Mutating a minibinder against Immunity protein 22

A tyrosine wedged in sequence between a threonine and a glutamate marks one loop of an acidic, tyrosine-rich site on Immunity protein 22, from Flavobacteriaceae. The binder has 73 residues and faces this site with two helices. All structures and binding outcomes here are computed predictions, and none is measured.

Target sequence: MTTKKIICVWIGTYNSEKEFYQEYLKFDYENEDEPTSQFGKDVELEYYDEDYIESWWFKKLEINNIIQNQDVLPDSQYFFEELISELKKRDLNALNFITFLFGEIGTYETNEMLFEYSGMRSTEKPVEFIFKKEYELL

Starting binder: MSRAEREERFKERRLKLQKKFAKPKRKLYDAAMEEIDKRYKNLPPKRIKAIKDRAKARIRRPFFRIIMRLAEQ

Predicted complex (target, then binder):
Amino acid sequence: MTTKKIICVWIGTYNSEKEFYQEYLKFDYENEDEPTSQFGKDVELEYYDEDYIESWWFKKLEINNIIQNQDVLPDSQYFFEELISELKKRDLNALNFITFLFGEIGTYETNEMLFEYSGMRSTEKPVEFIFKKEYELL
Amino acid sequence: MSRAEREERFKERRLKLQKKFAKPKRKLYDAAMEEIDKRYKNLPPKRIKAIKDRAKARIRRPFFRIIMRLAEQ
Repeated sequence: MTTKKIICVWIGTYNSEKEFYQEYLKFDYENEDEPTSQFGKDVELEYYDEDYIESWWFKKLEINNIIQNQDVLPDSQYFFEELISELKKRDLNALNFITFLFGEIGTYETNEMLFEYSGMRSTEKPVEFIFKKEYELL
Repeated sequence: MSRAEREERFKERRLKLQKKFAKPKRKLYDAAMEEIDKRYKNLPPKRIKAIKDRAKARIRRPFFRIIMRLAEQ
């Protein structure tokens, strides 16, 4: 069985670094039907595996800061060049976070809904879906 | 029941179980990460990360197996 992997990436604005990590990304475990975080609600994911998310808040989102942190992203060699190219098409001046969500199918499976994910239906959210790539480890 | 209907029912059951187990899994992750930080505070960050990654895998694999088995029923 071949392992297929995927990454999805969003960018956005959130005013407080502390509240971003402590409130925006926090799951509501008492809601068994939709335990997801407010981030999850904004991107229309009723659940995601918290072990497979990477989220960075900066005072200002800049491509150089993202490049400087490439080493901490799993599997970055499979998608990073394309991601940077996508980011260069955008005005990042008013933005201050970037979030990566990984998924896989194979002998272990998590966040497999990402393979069918096409972005949010609503455009009134403080977050934008910018990038999706499926890849396989060599 | 058709194969397509069985597959969709399995996916629905699995998602419901993943949601149900999210809290106990997070509690185990948090406890393990805290203990690793306490025991290995003097190791280089790269070594600590490797220990954490192994611990996370050891936690998530049993949850994955039991969820798959229950969803098949």

That tyrosine is target Y108, and binder R60 and F64 lie against it from helix 2. Helix 1 presents R14, K19, K23, K25 and R26 to target carboxylates and also rests against target Y29 and Y47. A script chooses each mutation, and each variant is compared with its parent, the best design so far.

Variant 1. Following F64H, predicted binding to the target is reduced. On helix 2, F64 lies against target Y108 and E109. Histidine keeps those contacts and adds a hydrogen bond to the E109 backbone, while binder R14 loses its own bond to that backbone. R14 also settles against target E112, and binder K11 pairs with target E116. The additions do not compensate, perhaps because this spot prefers a nonpolar ring. F64 stays.

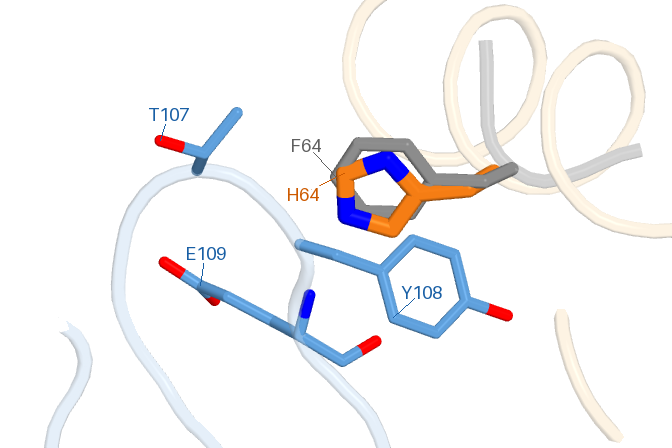
F64H beside target T107, Y108 and E109, with the old side chain gray, the new one orange and target residues blue. Dashes in these pictures mark polar contacts in a single prediction; the discussion ignores those that don't recur across predictions.

Variant 2. In the F64L variant, the binder's modelled hold on the target is much weaker. Leucine still meets target Y108 but no longer lies against E109. Together with the histidine result, this suggests that the position needs both the broad, flat face of phenylalanine and its nonpolar character.

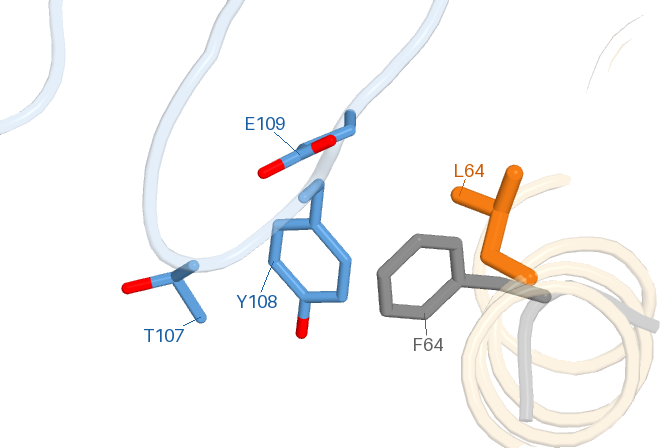
F64L with target T107, Y108 and E109.

Variant 3. It seems that R60Y, placed in the parent, is highly unfavorable to predicted binding. From helix 2, R60 forms a salt bridge with target D51 and rests against Y52 and Y108. The tyrosine variant cannot be placed reliably on the target, so its contacts are unknown. A likely cause is that a rigid, neutral ring cannot replace a flexible cation beside an aspartate.

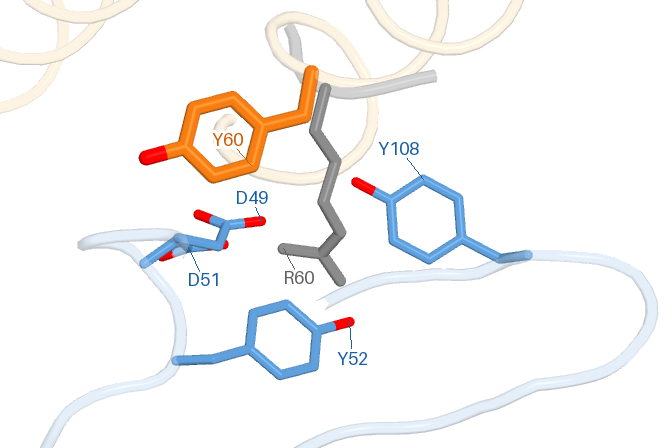
R60Y laid onto the parent's pose, with target D49, D51, Y52 and Y108.

Variant 4. The R26Q change hurts computed binding. On helix 1, R26 lies along target Y29 and pairs with E50. Glutamine stays against that tyrosine and hydrogen-bonds to it, but gives up the salt bridge. Binder L15 and K19 also lose packing with target Y47 and D33 respectively, although binder K11 gains a bridge to target E116. The charge at position 26 appears to be worth more than a neutral hydrogen bond.

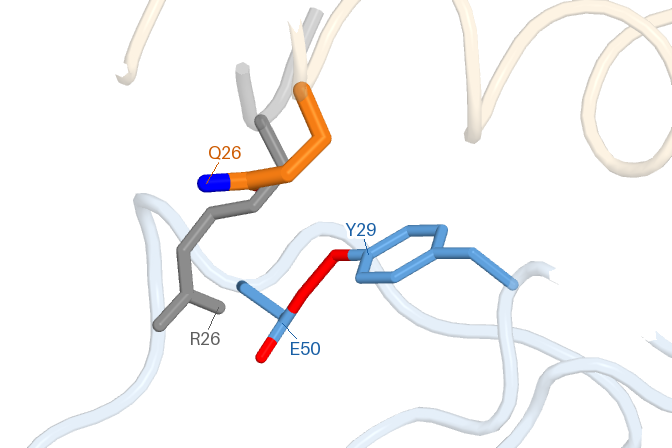
R26Q with target Y29 and E50.

Variant 5. Following A22M, predicted binding is sharply reduced. In the parent, this helix 1 alanine sets its methyl group against target Y29. With methionine, no dependable bound arrangement emerges. Contact through so short a side chain implies that the helix runs close to the target, probably leaving too little room for a longer one.

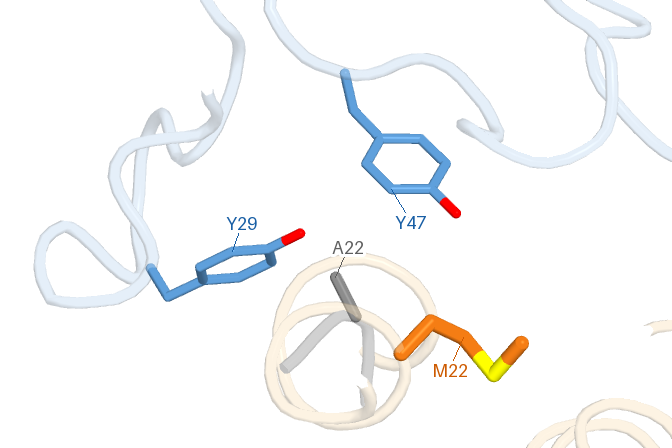
A22M superimposed on the parent's pose, with target Y29 and Y47.

Variant 6. In the R14E variant, the binder's hold is predicted to be far weaker. R14, on helix 1, forms salt bridges with target E109 and E112 and hydrogen-bonds to the E109 backbone. Glutamate leaves the binder's placement uncertain. It would bring a negative charge up to those carboxylates, plausibly turning attraction into repulsion.

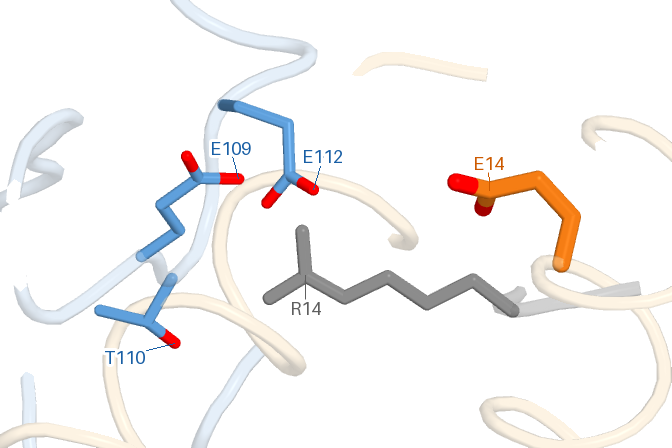
R14E laid onto the parent's pose, with target E109, T110 and E112.

Variant 7. R60I appears strongly unfavorable to modelled binding. Isoleucine is short, branched and uncharged, so it cannot reproduce the arginine's salt bridge to target D51, and the complex has no well-defined geometry. Since an aromatic and an aliphatic replacement both fare badly, nonpolar surface near target Y52 and Y108 is probably not enough. The starting design is still the parent.

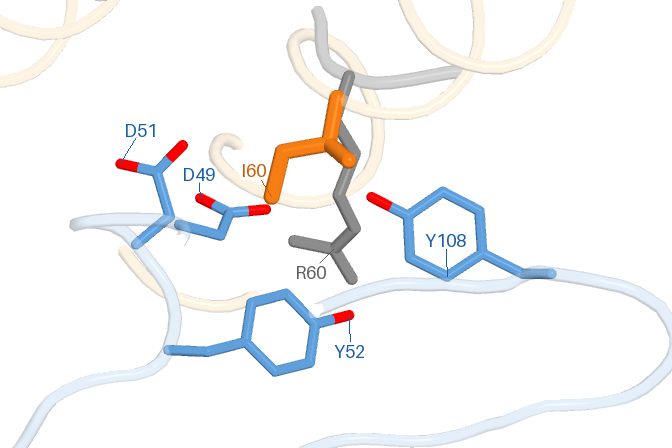
R60I with target D49, D51, Y52 and Y108.

Variant 8. The Y29L change helps predicted binding. The binder's own Y29, on helix 1, touches target D51 and hydrogen-bonds to it, whereas leucine only grazes it. Elsewhere, binder K11 gains a salt bridge to target E116, and target E112 picks up packing from binder R14 and a hydrogen bond from binder Q18. In exchange, R14 loses its bond to the target E109 backbone, and binder L15 and K19 ease off target Y47. The smaller side chain may let the helix sit more favorably overall. Y29L is carried forward.

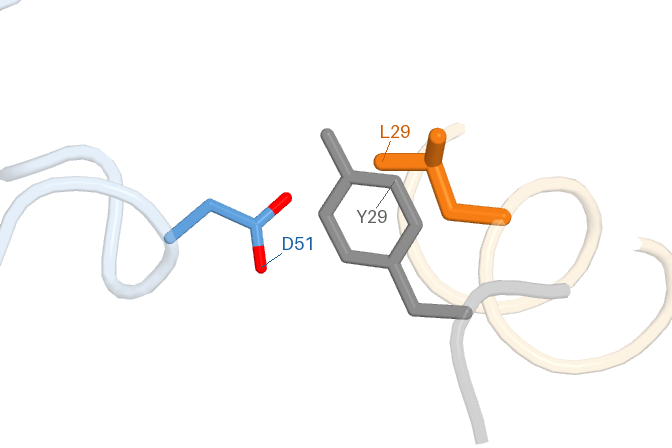
Binder mutation Y29L with target D51.

Variant 9. Following L15I, computed binding is reduced. In the new parent, L15 on helix 1 only brushes target E46 and Y47, and isoleucine brushes E46 alone. Binder K19 loses packing against target D33, while binder R26 gains a salt bridge to target D49. Isoleucine branches close to the backbone and suits a helix less well than leucine, which may disturb K19 one turn away.

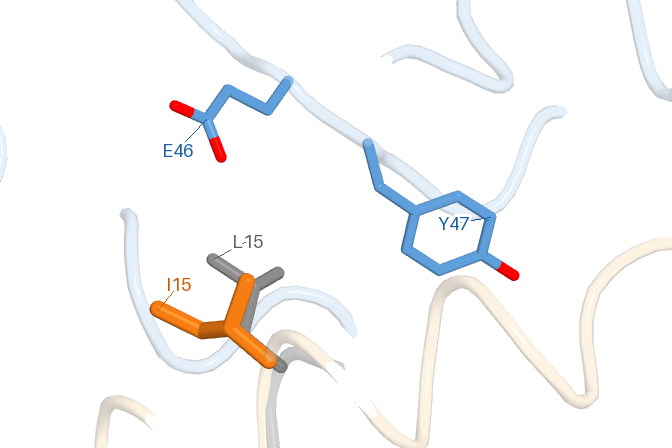
L15I with target E46 and Y47.

Variant 10. In the D53K variant, the binder's expected hold is weaker. Neither aspartate nor lysine at this helix 2 position keeps any lasting contact with the target, and the only difference at the interface is that binder K19 returns to target Y47. The contacts do not explain the loss. Added positive charge is evidently no guarantee of a better prediction, even against an acidic site.

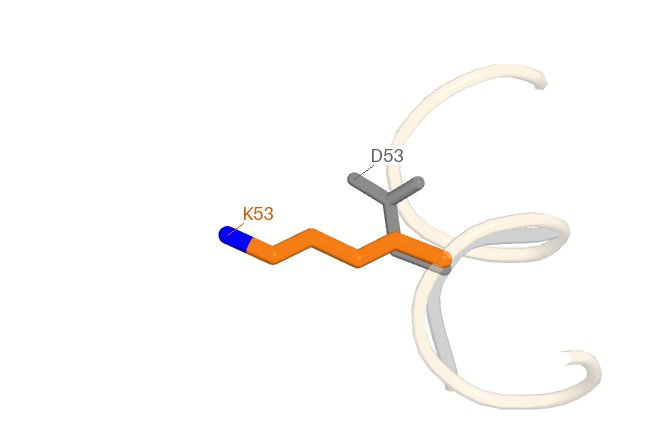
D53K, with no target residue near enough to be drawn.

Variant 11. It seems that R26D is very unfavorable to predicted binding. In this parent, R26 bridges to target E50 and D51, and it both lies against target Y29 and hydrogen-bonds to it. The aspartate variant finds no trustworthy docking position. The series is consistent with electrostatics: removing the charge with glutamine costs something in the earlier parent, and reversing it here costs a great deal.

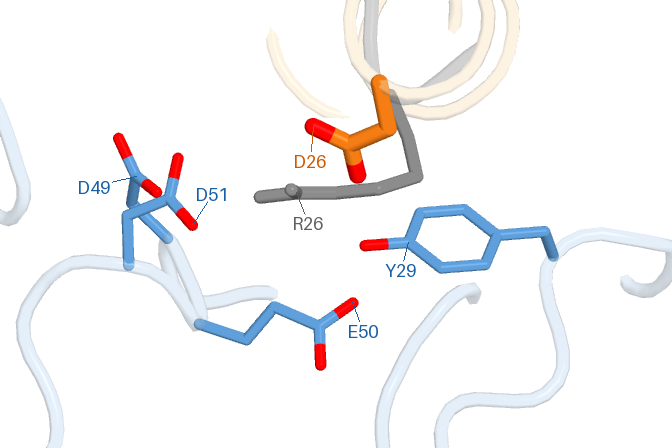
R26D superimposed on the parent's pose, with target Y29, D49, E50 and D51.

Variant 12. The R61K change helps modelled binding. R61 sits on helix 2 at the rim of the interface, in glancing contact with target T107 and Y108. Lysine keeps the positive charge and skims only Y108, and no other contact changes. A slimmer side chain may fit more easily beside this loop, but the contacts offer no clear reason for the gain. R61K joins Y29L in the parent.

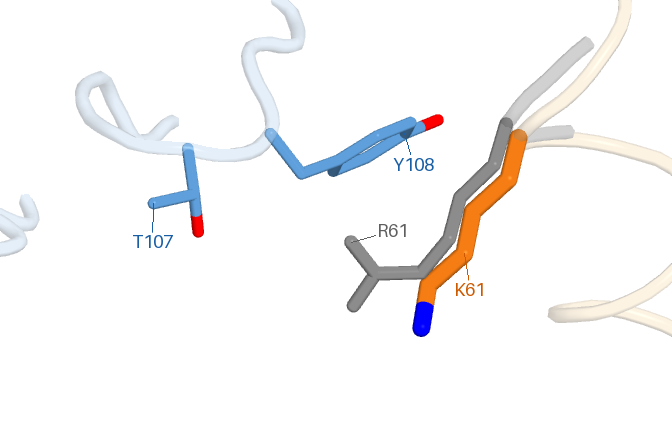
R61K with target T107 and Y108.

Variant 13. Following R14K, predicted binding is reduced. Lysine retains the salt bridges to target E109 and E112 and still rests against E112, so the partners are unchanged. The difference may lie in geometry, since arginine's broad guanidinium group can share hydrogen bonds between carboxylates more readily than lysine's amine. R14 stays.

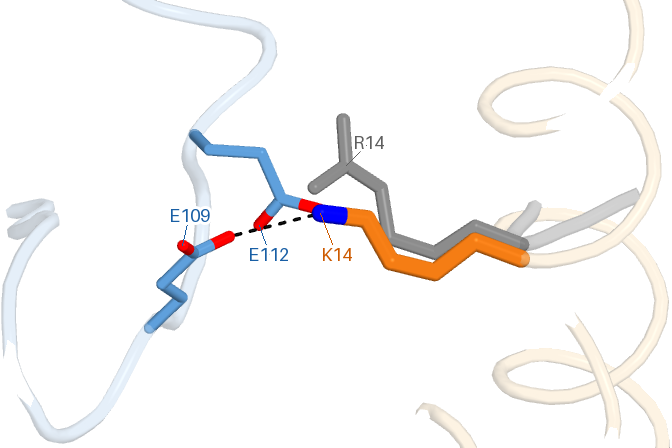
R14K with target E109 and E112.

Variant 14. In the M68K variant, the computed hold on the target is weaker. M68, on helix 2, makes marginal contact with target E109. Lysine could in principle pair with that glutamate, but it forms no persistent contact with the target. The loss of a light nonpolar touch may contribute, though the evidence is thin.

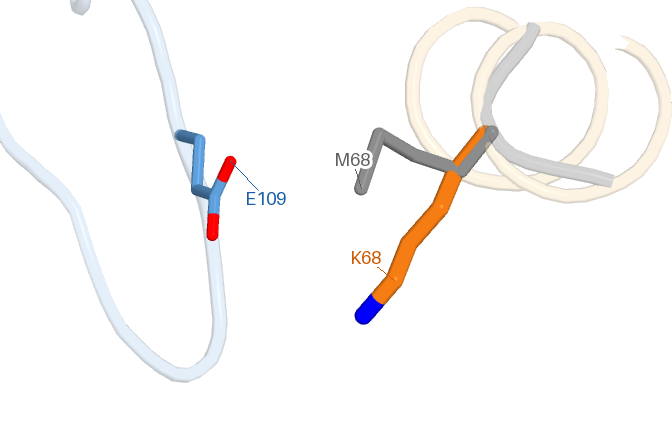
M68K with target E109.

Variant 15. Placed in the parent, L29M seems unfavorable to predicted binding. Methionine, like leucine, only grazes target D51. The differences lie elsewhere: binder R60 loses its salt bridge to target D49 and its packing against D51, and binder K23 no longer lies against target E30. As with the tyrosine-to-leucine step, this position appears to act through how other side chains are seated. L29 stays.

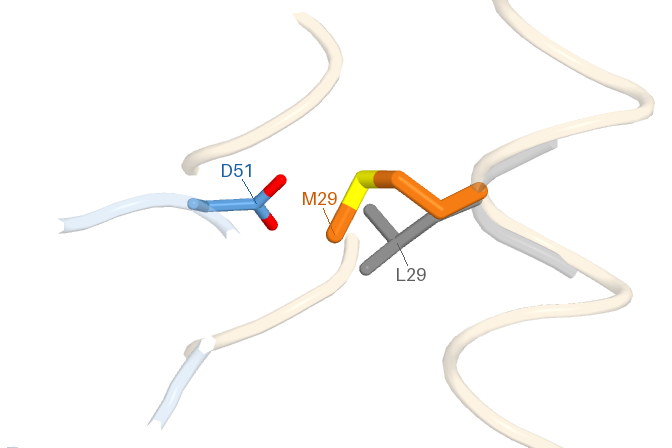
L29M with target D51.

Variant 16. The K19W change badly hurts modelled binding. From helix 1, K19 reaches among target D33, P35 and E46, hydrogen-bonding to the D33 backbone and pairing with E46. With tryptophan, the prediction does not settle on a bound position. The bulky, neutral ring cannot supply the salt bridge and probably fits poorly where the slender lysine runs.

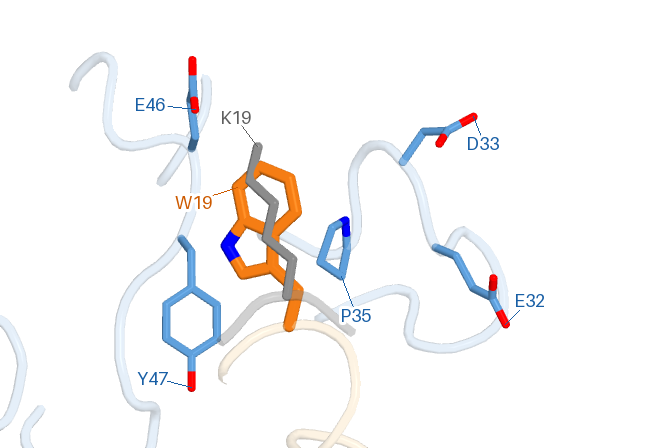
K19W laid onto the parent's pose, with target E32, D33, P35, E46 and Y47.

Variant 17. Following K23V, predicted binding is greatly reduced. K23, on helix 1, stretches along target Y29 and E30 and forms a salt bridge with E30. The valine variant yields no reliable complex to inspect. Valine lacks both the reach and the charge of lysine and is a poorer helix former, and this mutation cannot separate those effects.

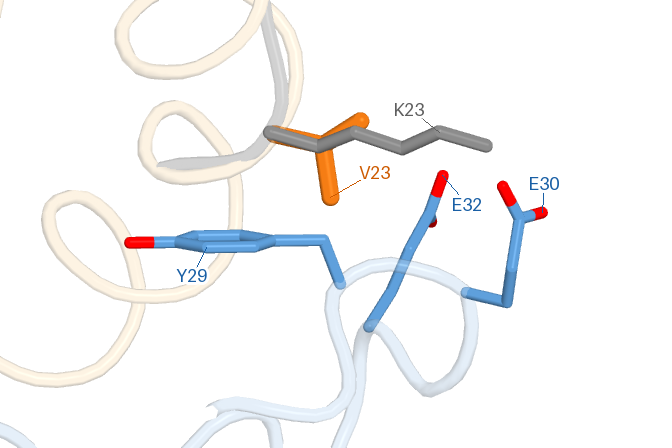
K23V superimposed on the parent's pose, with target Y29, E30 and E32.

The best design overall is variant 12, which carries Y29L and R61K. It is predicted to bind far better than the starting design, and its interface is modelled with confidence.

Final binder: MSRAEREERFKERRLKLQKKFAKPKRKLLDAAMEEIDKRYKNLPPKRIKAIKDRAKARIRKPFFRIIMRLAEQ

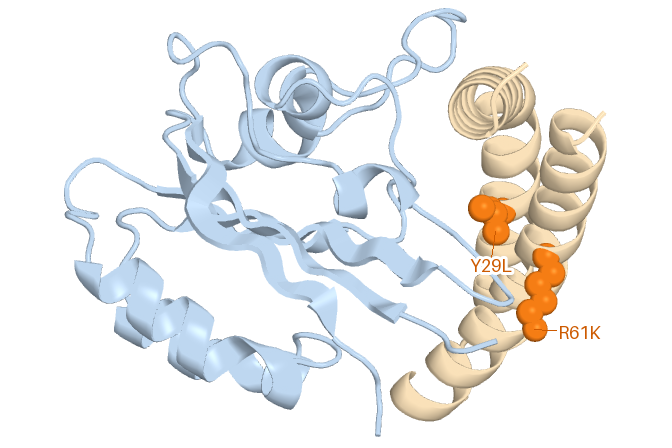
The whole final complex, with the target pale blue, the binder pale orange and the side chains changed by Y29L and R61K as orange spheres.

For this target, the predictions favor long, positively charged side chains placed directly against its carboxylates. On helix 1, binder R14 meets target E109 and E112, with arginine preferred over lysine. Binder K19 meets target E46 and the D33 backbone, binder K23 meets target E30, and binder R26 meets target E50 and D51. On helix 2, binder R60 pairs with target D49 and D51 while resting against Y108. Binder K11 and Q18 add polar contacts with target E116 and E112 respectively, though no mutation tests them.

Among the uncharged positions, the predictions favor a close match in shape. Binder position 22 suits a small alanine against target Y29, P35 and Y47, and position 64 suits a nonpolar aromatic ring against target Y108 and E109. At the binder's rim, leucine at 15 and 29, lysine at 61 and methionine at 68 are the preferred residues among those tried, despite making little direct contact.

The changes to avoid most, by these predictions, are acidic residues at binder positions 14 and 26, hydrophobic replacements for the cations at 19, 23 and 60, extra bulk at 22, and loss of the ring at 64. Lysine at 53 or 68 also lowers predicted binding, so new positive charge without an acidic partner is best left out.